# Designing a minibinder against a bacterial PTS IIA component

Target, a IIA component of the bacterial phosphotransferase system (PTS): MTEEQEKFMEENVFPIISLAGESKSLAYEALRLAKENKFDEAEEKMKEADSLLLKSHEFQTNLISREADGEKIEITMLFVHAQDHLMTAMSEKNLIKEMIDILKQK

Starting minibinder, 86 residues: SRTREELRREQRQRLEALAVAKELLHRAFNLAIEAAKIIRKGGADDEFFDRLYGTLNALARRVRGDPDARAEVEDVIALLRELERA

Folding the sequences together gives this model.
């Protein structure tokens, strides 16, 4: 990987992975808090997780817009991995939200 | 040493495998989210859980060549087992 490609990944792709991973961590922390009946704290952690996912998605959307505007963006295994990280983090957060809602009903 | 054609074929195969794993993960999470909604509404019995885990375990077997994807499906199953006990 060239130095220019490495800088592109650090600035445009790694943030997708990093923010999605942090969001997933916060969602699991929220679930732990909900199991302890700390529902207000769990909701605060879920709001933080949502904010980080939004930021991660904004990086992905920015790349899509740049490609639509004619910038040639090379599809790499790392870029595919970053998209998978974002998708799984979003899905896991949504599942955890359903679990927290069930725990609140008990 | 490997030829250029062999390297291209190997990259194509890896990309295809990632696409398959992504699709299976998407199906697993969607199934789990819909299952959680049914559980929340009180619509789940033992037969429901047997079918749910049967399907999720089948998906986990299909991604076993991708350790990250398999771990995610197994995490989904673990979360749902917690819901069943709750």
């Amino acid at each position: 990987m060239t130095e220019e490609q490495e800088k592109f990944m650090e600035e445009n792709v790694f943030p997708i992975i990093s923010l999605a991973g942090e969001s997933k961590s916060l969602a699991y922390e929220a679930l732990r808090l909900a199991k302890e009946n700390k529902f207000d704290e769990a909701e605060e952690k879920m709001k933080e997780a949502d904010s980080l996912l939004l930021k991660s998605h904004e990086f992905q959307t920015n790349l899509i817009s740049r490609e639509a505007d004619g910038e040639k963006i090379e599809i790499t295994m790392l870029f595919v991995h970053a998209q998978d990280h974002l998708m799984t983090a979003m899905s896991e957060k949504n599942l955890i939200k359903e679990m927290i809602d069930i725990l609140k009903q008990k | 040493s490997r030829t250029r054609e062999e390297l291209r074929r190997e990259q194509r195969q890896r990309l295809e495998a990632l696409a398959v794993a992504k699709e299976l993960l998407h199906r697993a999470f969607n199934l789990a989210i819909e299952a959680a909604k049914i559980i929340r509404k009180g619509g789940a019995d033992d037969e429901f859980f047997d079918r749910l885990y049967g399907t999720l375990n089948a998906l986990a077997r299909r991604v076993r060549g991708d350790p990250d994807a398999r771990a995610e499906v197994e995490d989904v199953i673990a979360l749902l087992r917690e819901l069943e006990r709750a």

The site is almost entirely helical. Binder helix 1 runs from target Met77 and Val80, past Asp84 and Ser91, to Glu98 and Ile102. Binder helix 3 lies against target Tyr28, Leu95 and Met99, with the target's charged Lys24, Lys35 and Glu92 nearby.

All structures and outcomes here are computed predictions, not experimental measurements. Each mutant is made from and compared with the working design, the best sequence so far.

## Along helix 1 and across to helix 3

What happens with the binder swaps Leu15 to Glu and Ala32 to Gly in helix 1, plus Glu82 to Gln in helix 3?

Result: Predicted binding is weaker, and the starting design stays. Originally, Leu15 rests on target Met77 and Val80, Ala32 meets target Leu95, and Glu82 forms a salt bridge with target Lys35. The mutant cannot be placed reliably. A charge on a nonpolar patch, a helix-loosening glycine or the missing charge pair could each contribute.

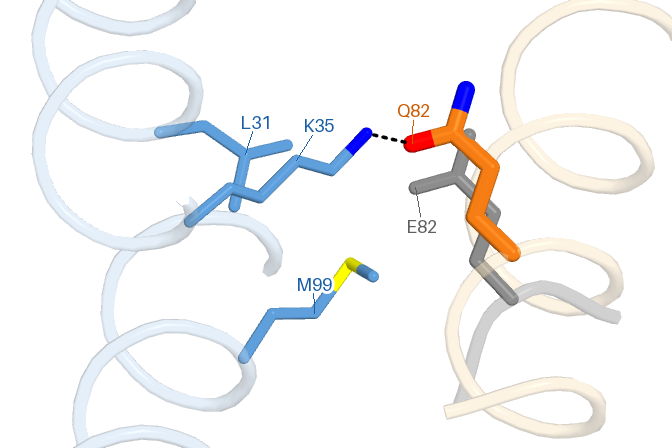
Binder Glu82 to Gln, with the old side chain gray, the new one orange, and target Leu31, Lys35 and Met99 blue. In every panel, a dashed line is a polar contact in that particular model; the text counts only contacts that most of the models share.

What does Ala36 to Ser do in binder helix 1?

Result: The swap is predicted to be neutral and is not kept. Both small side chains sit against target Glu98, and the added hydroxyl finds no new partner.

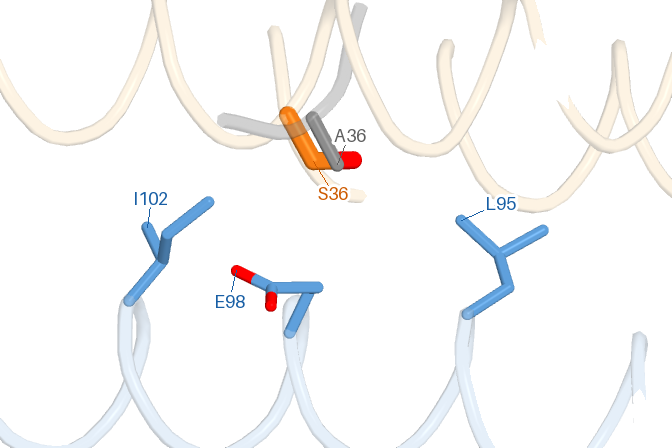
Binder Ala36 to Ser, with target Leu95, Glu98 and Ile102.

How does Arg14 to Val, early in binder helix 1, fare?

Result: Predicted affinity is about the same, so Arg14 remains. Arginine lies against target Met77, whereas the shorter valine only grazes it, suggesting that this contact contributes little.

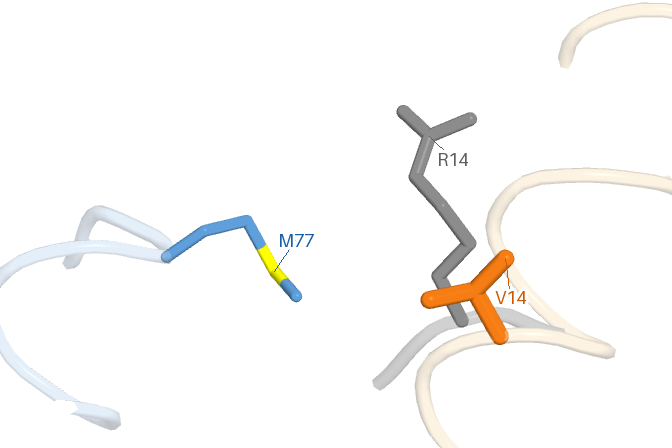
Binder Arg14 to Val beside target Met77.

What follows from Lys22 to Gln and His26 to Gln, midway along binder helix 1?

Result: Predicted binding is much stronger, and this becomes the working design. Gln22 keeps lysine's contact with target Asp84. Gln26 keeps histidine's contact with target Met87 and adds a hydrogen bond to target Ser91. Elsewhere, binder Ile39 and Glu72 now reach target Ile102 and Thr88, respectively, and binder Arg40 gains a backbone hydrogen bond with target Gln105. Flexible, neutral amides may suit this hydroxyl-bearing stretch, although neither swap can be credited alone.

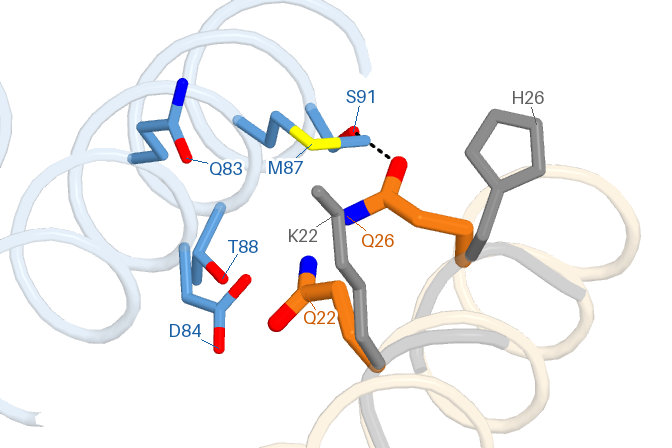
Binder Lys22 to Gln and His26 to Gln, with target Asp84, Met87, Thr88 and Ser91.

## Around target Glu92 and Leu95

What is the effect of Leu80 to Met in binder helix 3?

Result: The calculation favors it, and Met80 is carried forward. Leucine has no consistent target contact, while methionine settles against target Leu95. Its longer, unbranched chain probably reaches nonpolar surface that leucine misses.

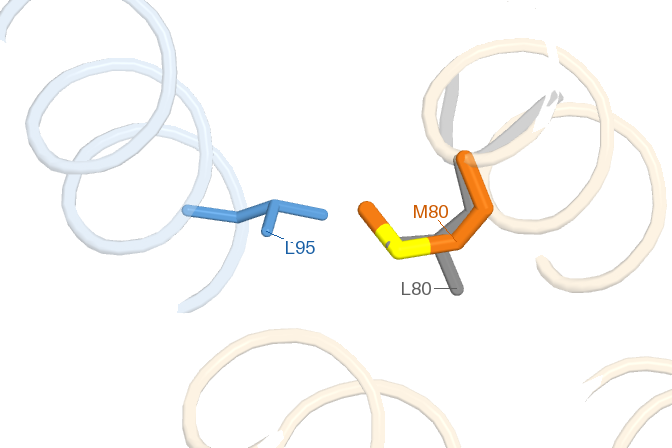
Binder Leu80 to Met beside target Leu95.

How does Phe29 to Leu in binder helix 1 compare?

Result: Predicted affinity decreases, so Phe29 stays. The ring spans target Thr88, Ser91, Glu92 and Leu95, and leucine loses Leu95. Binder Gln22 also loses a hydrogen bond it now makes to target Thr88, and binder Gln26 and Glu72 slip off target Met87 and Thr88. New contacts from binder Leu25 to target Thr88 and binder Ile33 to target Ser91 apparently fail to compensate in this background.

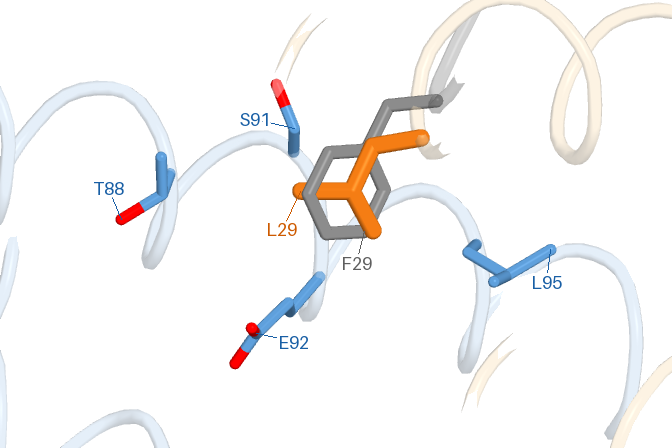
Binder Phe29 to Leu, with target Thr88, Ser91, Glu92 and Leu95.

What about Leu25 to Val in binder helix 1, with Asp68 to Thr and Asp75 to Arg in helix 3?

Result: This mutant is superior by the score, and all three swaps enter the working design. Position 25 still only brushes target Thr88, and position 68 has no lasting contact either way. Asp75 hardly reaches target Tyr28, but Arg75 lies against that ring and forms a salt bridge with target Glu92. Replacing a negative charge with a positive one near this glutamate is the likeliest explanation, though the swap is not tested alone.

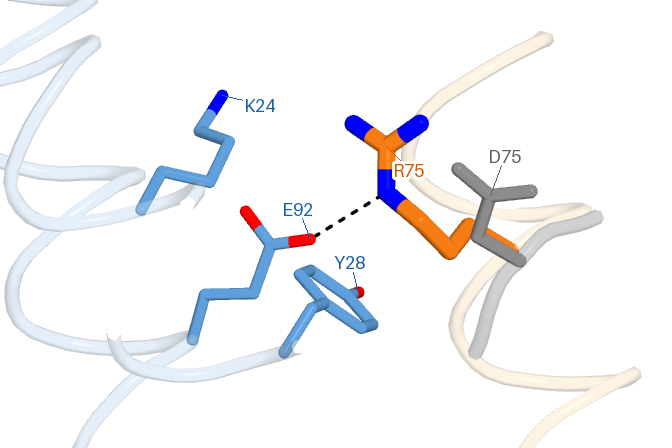
Binder Asp75 to Arg, with target Lys24, Tyr28 and Glu92.

## Target Tyr28 and the stretch from Asn94 to Gln105

What do the binder swaps Gln22 to Ile and Ile33 to Met in helix 1 and Leu79 to Phe in helix 3 do together?

Result: They are strongly disfavored by the calculation and are dropped. Ile22 still meets target Asp84 but cannot hydrogen-bond to Thr88. Met33 keeps target Asn94 and Leu95 and adds Glu98, while Phe79 touches target Tyr28, Leu95 and Met99 as leucine does. Binder Arg40 gains a salt bridge with target Glu98, but binder Phe29, Lys37 and Ile39 lose target Thr88, Glu98 and Ile102, respectively. The missing hydrogen bond and the altered side-chain shapes may both disturb the fit.

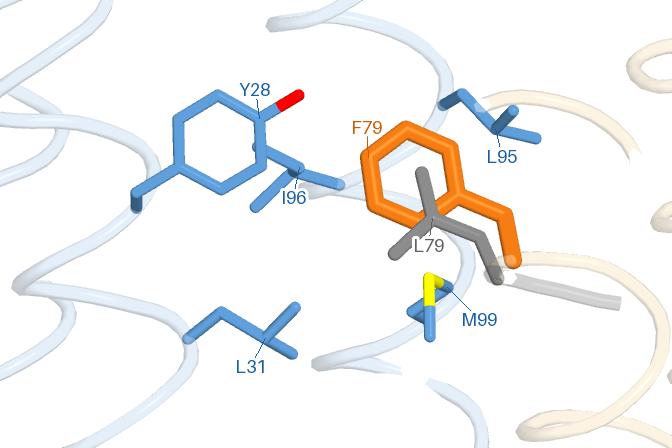
Binder Leu79 to Phe, with target Tyr28, Leu31, Leu95 and Met99.

What comes of Ile33 to Val, Ile39 to Val and Arg40 to Tyr, late in binder helix 1?

Result: Predicted affinity decreases sharply, and the working design stands. Val33 keeps target Leu95 but loses Asn94, while Val39 still meets target Ile102. Tyr40 retains target Ile102 and Gln105, without arginine's contact with Asp101 or its backbone hydrogen bond with Gln105. Binder Ala36 and Leu83 also leave target Glu98 and Met99. Shorter branches and a rigid ring may cover this end less closely.

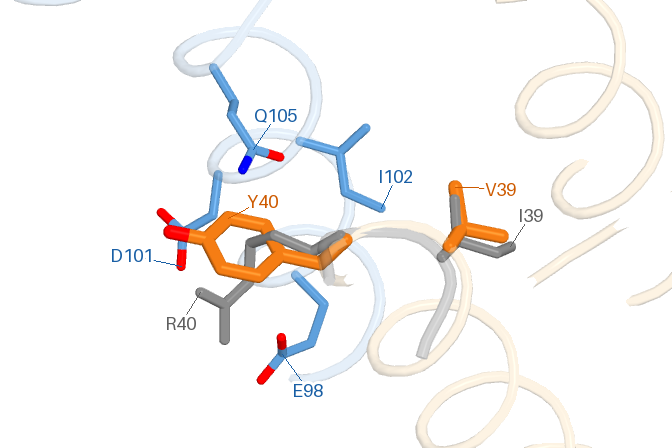
Binder Arg40 to Tyr and Ile39 to Val, with target Glu98, Asp101, Ile102 and Gln105.

How does the binder respond to Gln26 to His with Leu79 to Arg?

Result: The pair is predicted to be highly deleterious and is not kept. His26 gives up target Met87 and only skims Ser91, without the hydrogen bond. Arg79 loses target Tyr28 and brings a charge to nonpolar Leu95 and Met99, probably a poor match. The binder shifts, taking its Arg14 and Leu18 off target Met77 and breaking the salt bridge from its Glu72 to target Lys24.

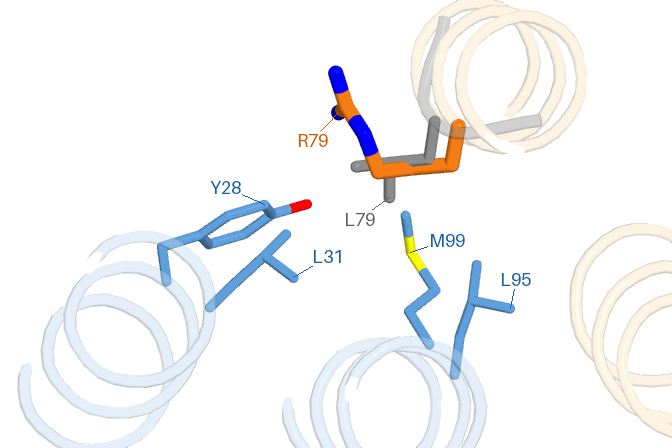
Binder Leu79 to Arg, with target Tyr28, Leu31, Leu95 and Met99.

## The middle of the interface and the binder's C-terminal end

What if Phe29 to Leu comes with Ala86 to Val, at the binder's tail?

Result: Predicted binding is essentially unchanged, and neither swap is adopted. Leu29 again loses target Leu95. Val86 trades alanine's backbone hydrogen bond with target Lys106 for packing against Leu103 and Lys106, while binder Leu18 leaves target Met77. This mutant alone cannot show whether the swaps offset each other or both matter little.

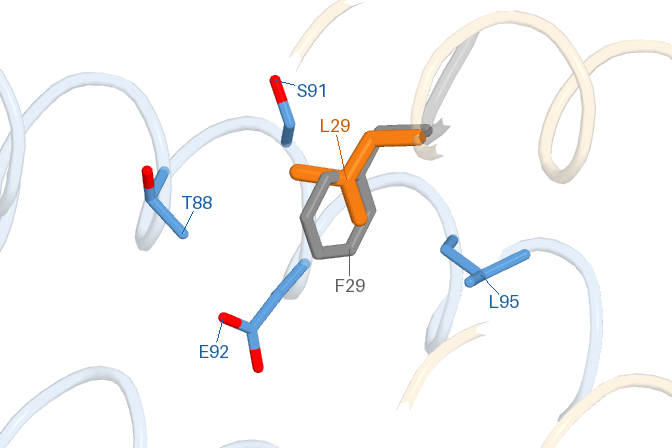
Binder Phe29 to Leu among target Thr88, Ser91, Glu92 and Leu95.

Where do Gln26 to Lys and Leu79 to Phe take the binder?

Result: The mutant is far inferior by the score and is set aside. Lys26 keeps target Met87 but lacks the hydrogen bond to Ser91. Phe79 retains leucine's partners, while binder Glu72 loses target Thr88. The lost hydrogen bond, the bulkier ring or both could be responsible.

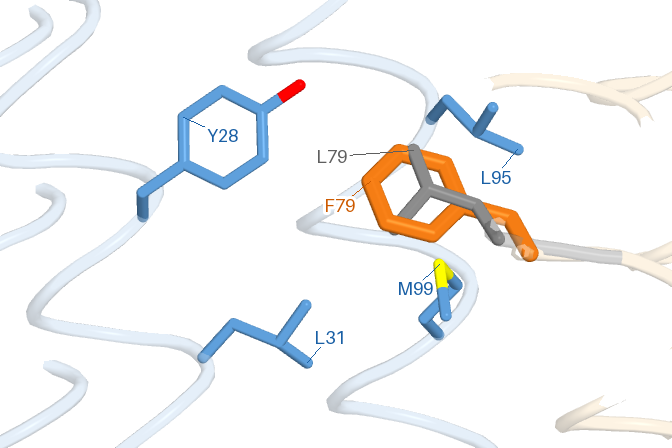
Binder Leu79 to Phe among target Tyr28, Leu31, Leu95 and Met99.

How do the binder swaps Ile33 to Tyr and Leu79 to Met perform?

Result: Predicted binding is much weaker, so both are discarded. Tyr33 keeps target Asn94 but exchanges Leu95 for Glu98, while Met79 meets the same residues as leucine. Binder Arg40 gains a salt bridge with target Glu98, and binder Leu18 and Glu72 lose target His81 and Thr88. Less nonpolar cover on target Leu95 may matter, but methionine's share cannot be separated.

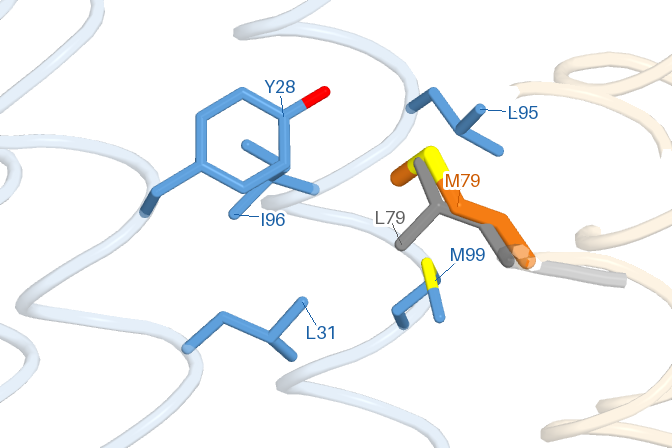
Binder Leu79 to Met, with target Tyr28, Leu31, Leu95 and Met99.

What happens when the binder takes Phe29 to Lys, Leu79 to Trp and Glu82 to Tyr?

Result: The calculation strongly disfavors the combination, and the working design is retained. No dependable bound structure emerges, so the new contacts are unknown. Plausible costs are a charge where Phe29 covers target Leu95, a large ring in Leu79's place by target Tyr28 and Met99, and removal of the salt bridge to target Lys35.

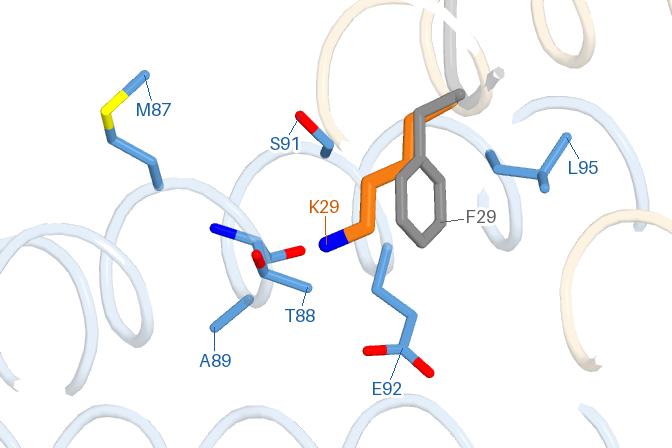
Binder Phe29 to Lys, laid onto the working design's pose, with target Thr88, Ser91, Glu92 and Leu95.

What does binder Phe29 to Leu do alone in the present working design?

Result: It is predicted to be neutral, and Phe29 remains. Leucine keeps target Thr88, Ser91 and Glu92 but loses Leu95, and binder Leu18 leaves target His81. Unlike the earlier single mutant, this one preserves the contacts of binder Gln22, Gln26 and Glu72. The background, now carrying Val25, Thr68 and Arg75, may make the smaller side chain easier to tolerate.

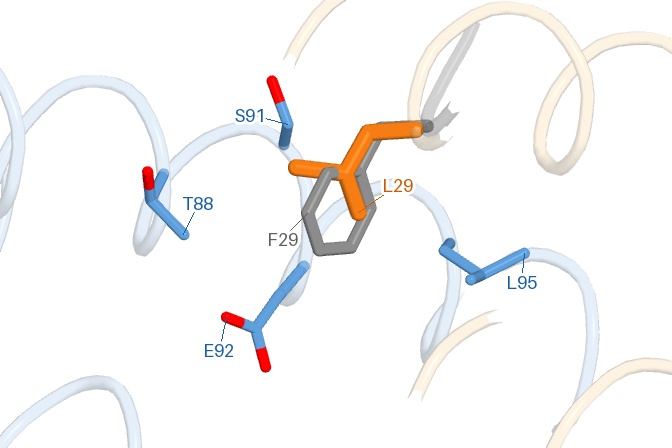
Binder Phe29 to Leu beside target Thr88, Ser91, Glu92 and Leu95.

What follows from Gln22 to Asn and Val25 to Asn in binder helix 1, with Leu83 to Ser in helix 3?

Result: Predicted affinity decreases greatly, and the swaps are dropped. The mutant's placement is too uncertain to read contacts from. Asn22 may be too short for glutamine's hydrogen bond to target Thr88, a residue that Val25 only grazes. Small, polar serine is also unlikely to replace Leu83 against target Met99 and Ile102.

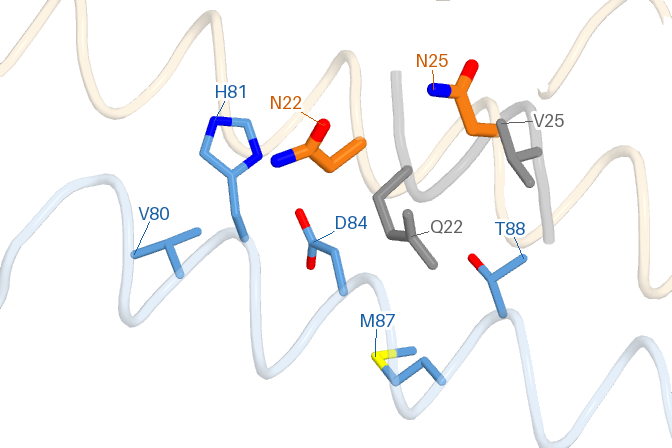
Binder Gln22 to Asn and Val25 to Asn, laid onto the working design's pose, with target Asp84, Met87 and Thr88.

## The whole interface

The best design overall: SRTREELRREQRQRLEALAVAQELVQRAFNLAIEAAKIIRKGGADDEFFDRLYGTLNALARRVRGDPTARAEVERVIALMRELERA

It carries Lys22 to Gln, Leu25 to Val, His26 to Gln, Asp68 to Thr, Asp75 to Arg and Leu80 to Met. Its predicted binding is much stronger than the starting design's, and its interface is modelled with confidence.

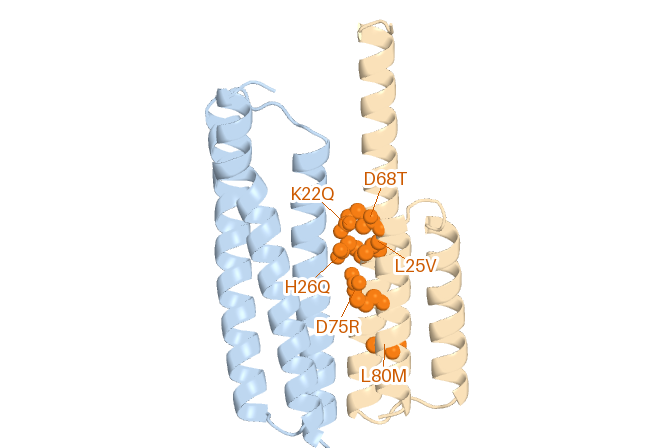
The final complex, with the target pale blue, the binder pale orange and the side chains that differ from the start as orange spheres.

The predictions favor a nonpolar core of binder Phe29, Ala32, Ile33, Leu79, Met80 and Leu83 over target Leu95, Met99 and Ile102. Methionine is preferred to leucine at binder position 80, while leucine at 29 is tolerated only in some backgrounds. Binder Leu15 and Leu18 cover a second patch around target Met77.

Around the core, the favored designs place glutamines at binder positions 22 and 26 to hydrogen-bond with target Thr88 and Ser91. Binder Glu72, Arg75 and Glu82 pair with target Lys24, Glu92 and Lys35, and binder Arg40 stretches across target Asp101, Ile102 and Gln105. Valine at binder position 14 or serine at 36 makes little difference.

The calculations disfavor combinations that remove those hydrogen bonds or bring charged or small polar side chains onto the nonpolar patches. Every mutant replacing binder Leu79 fares far worse, though always alongside other swaps, so leucine is the prudent choice there without being a proven requirement.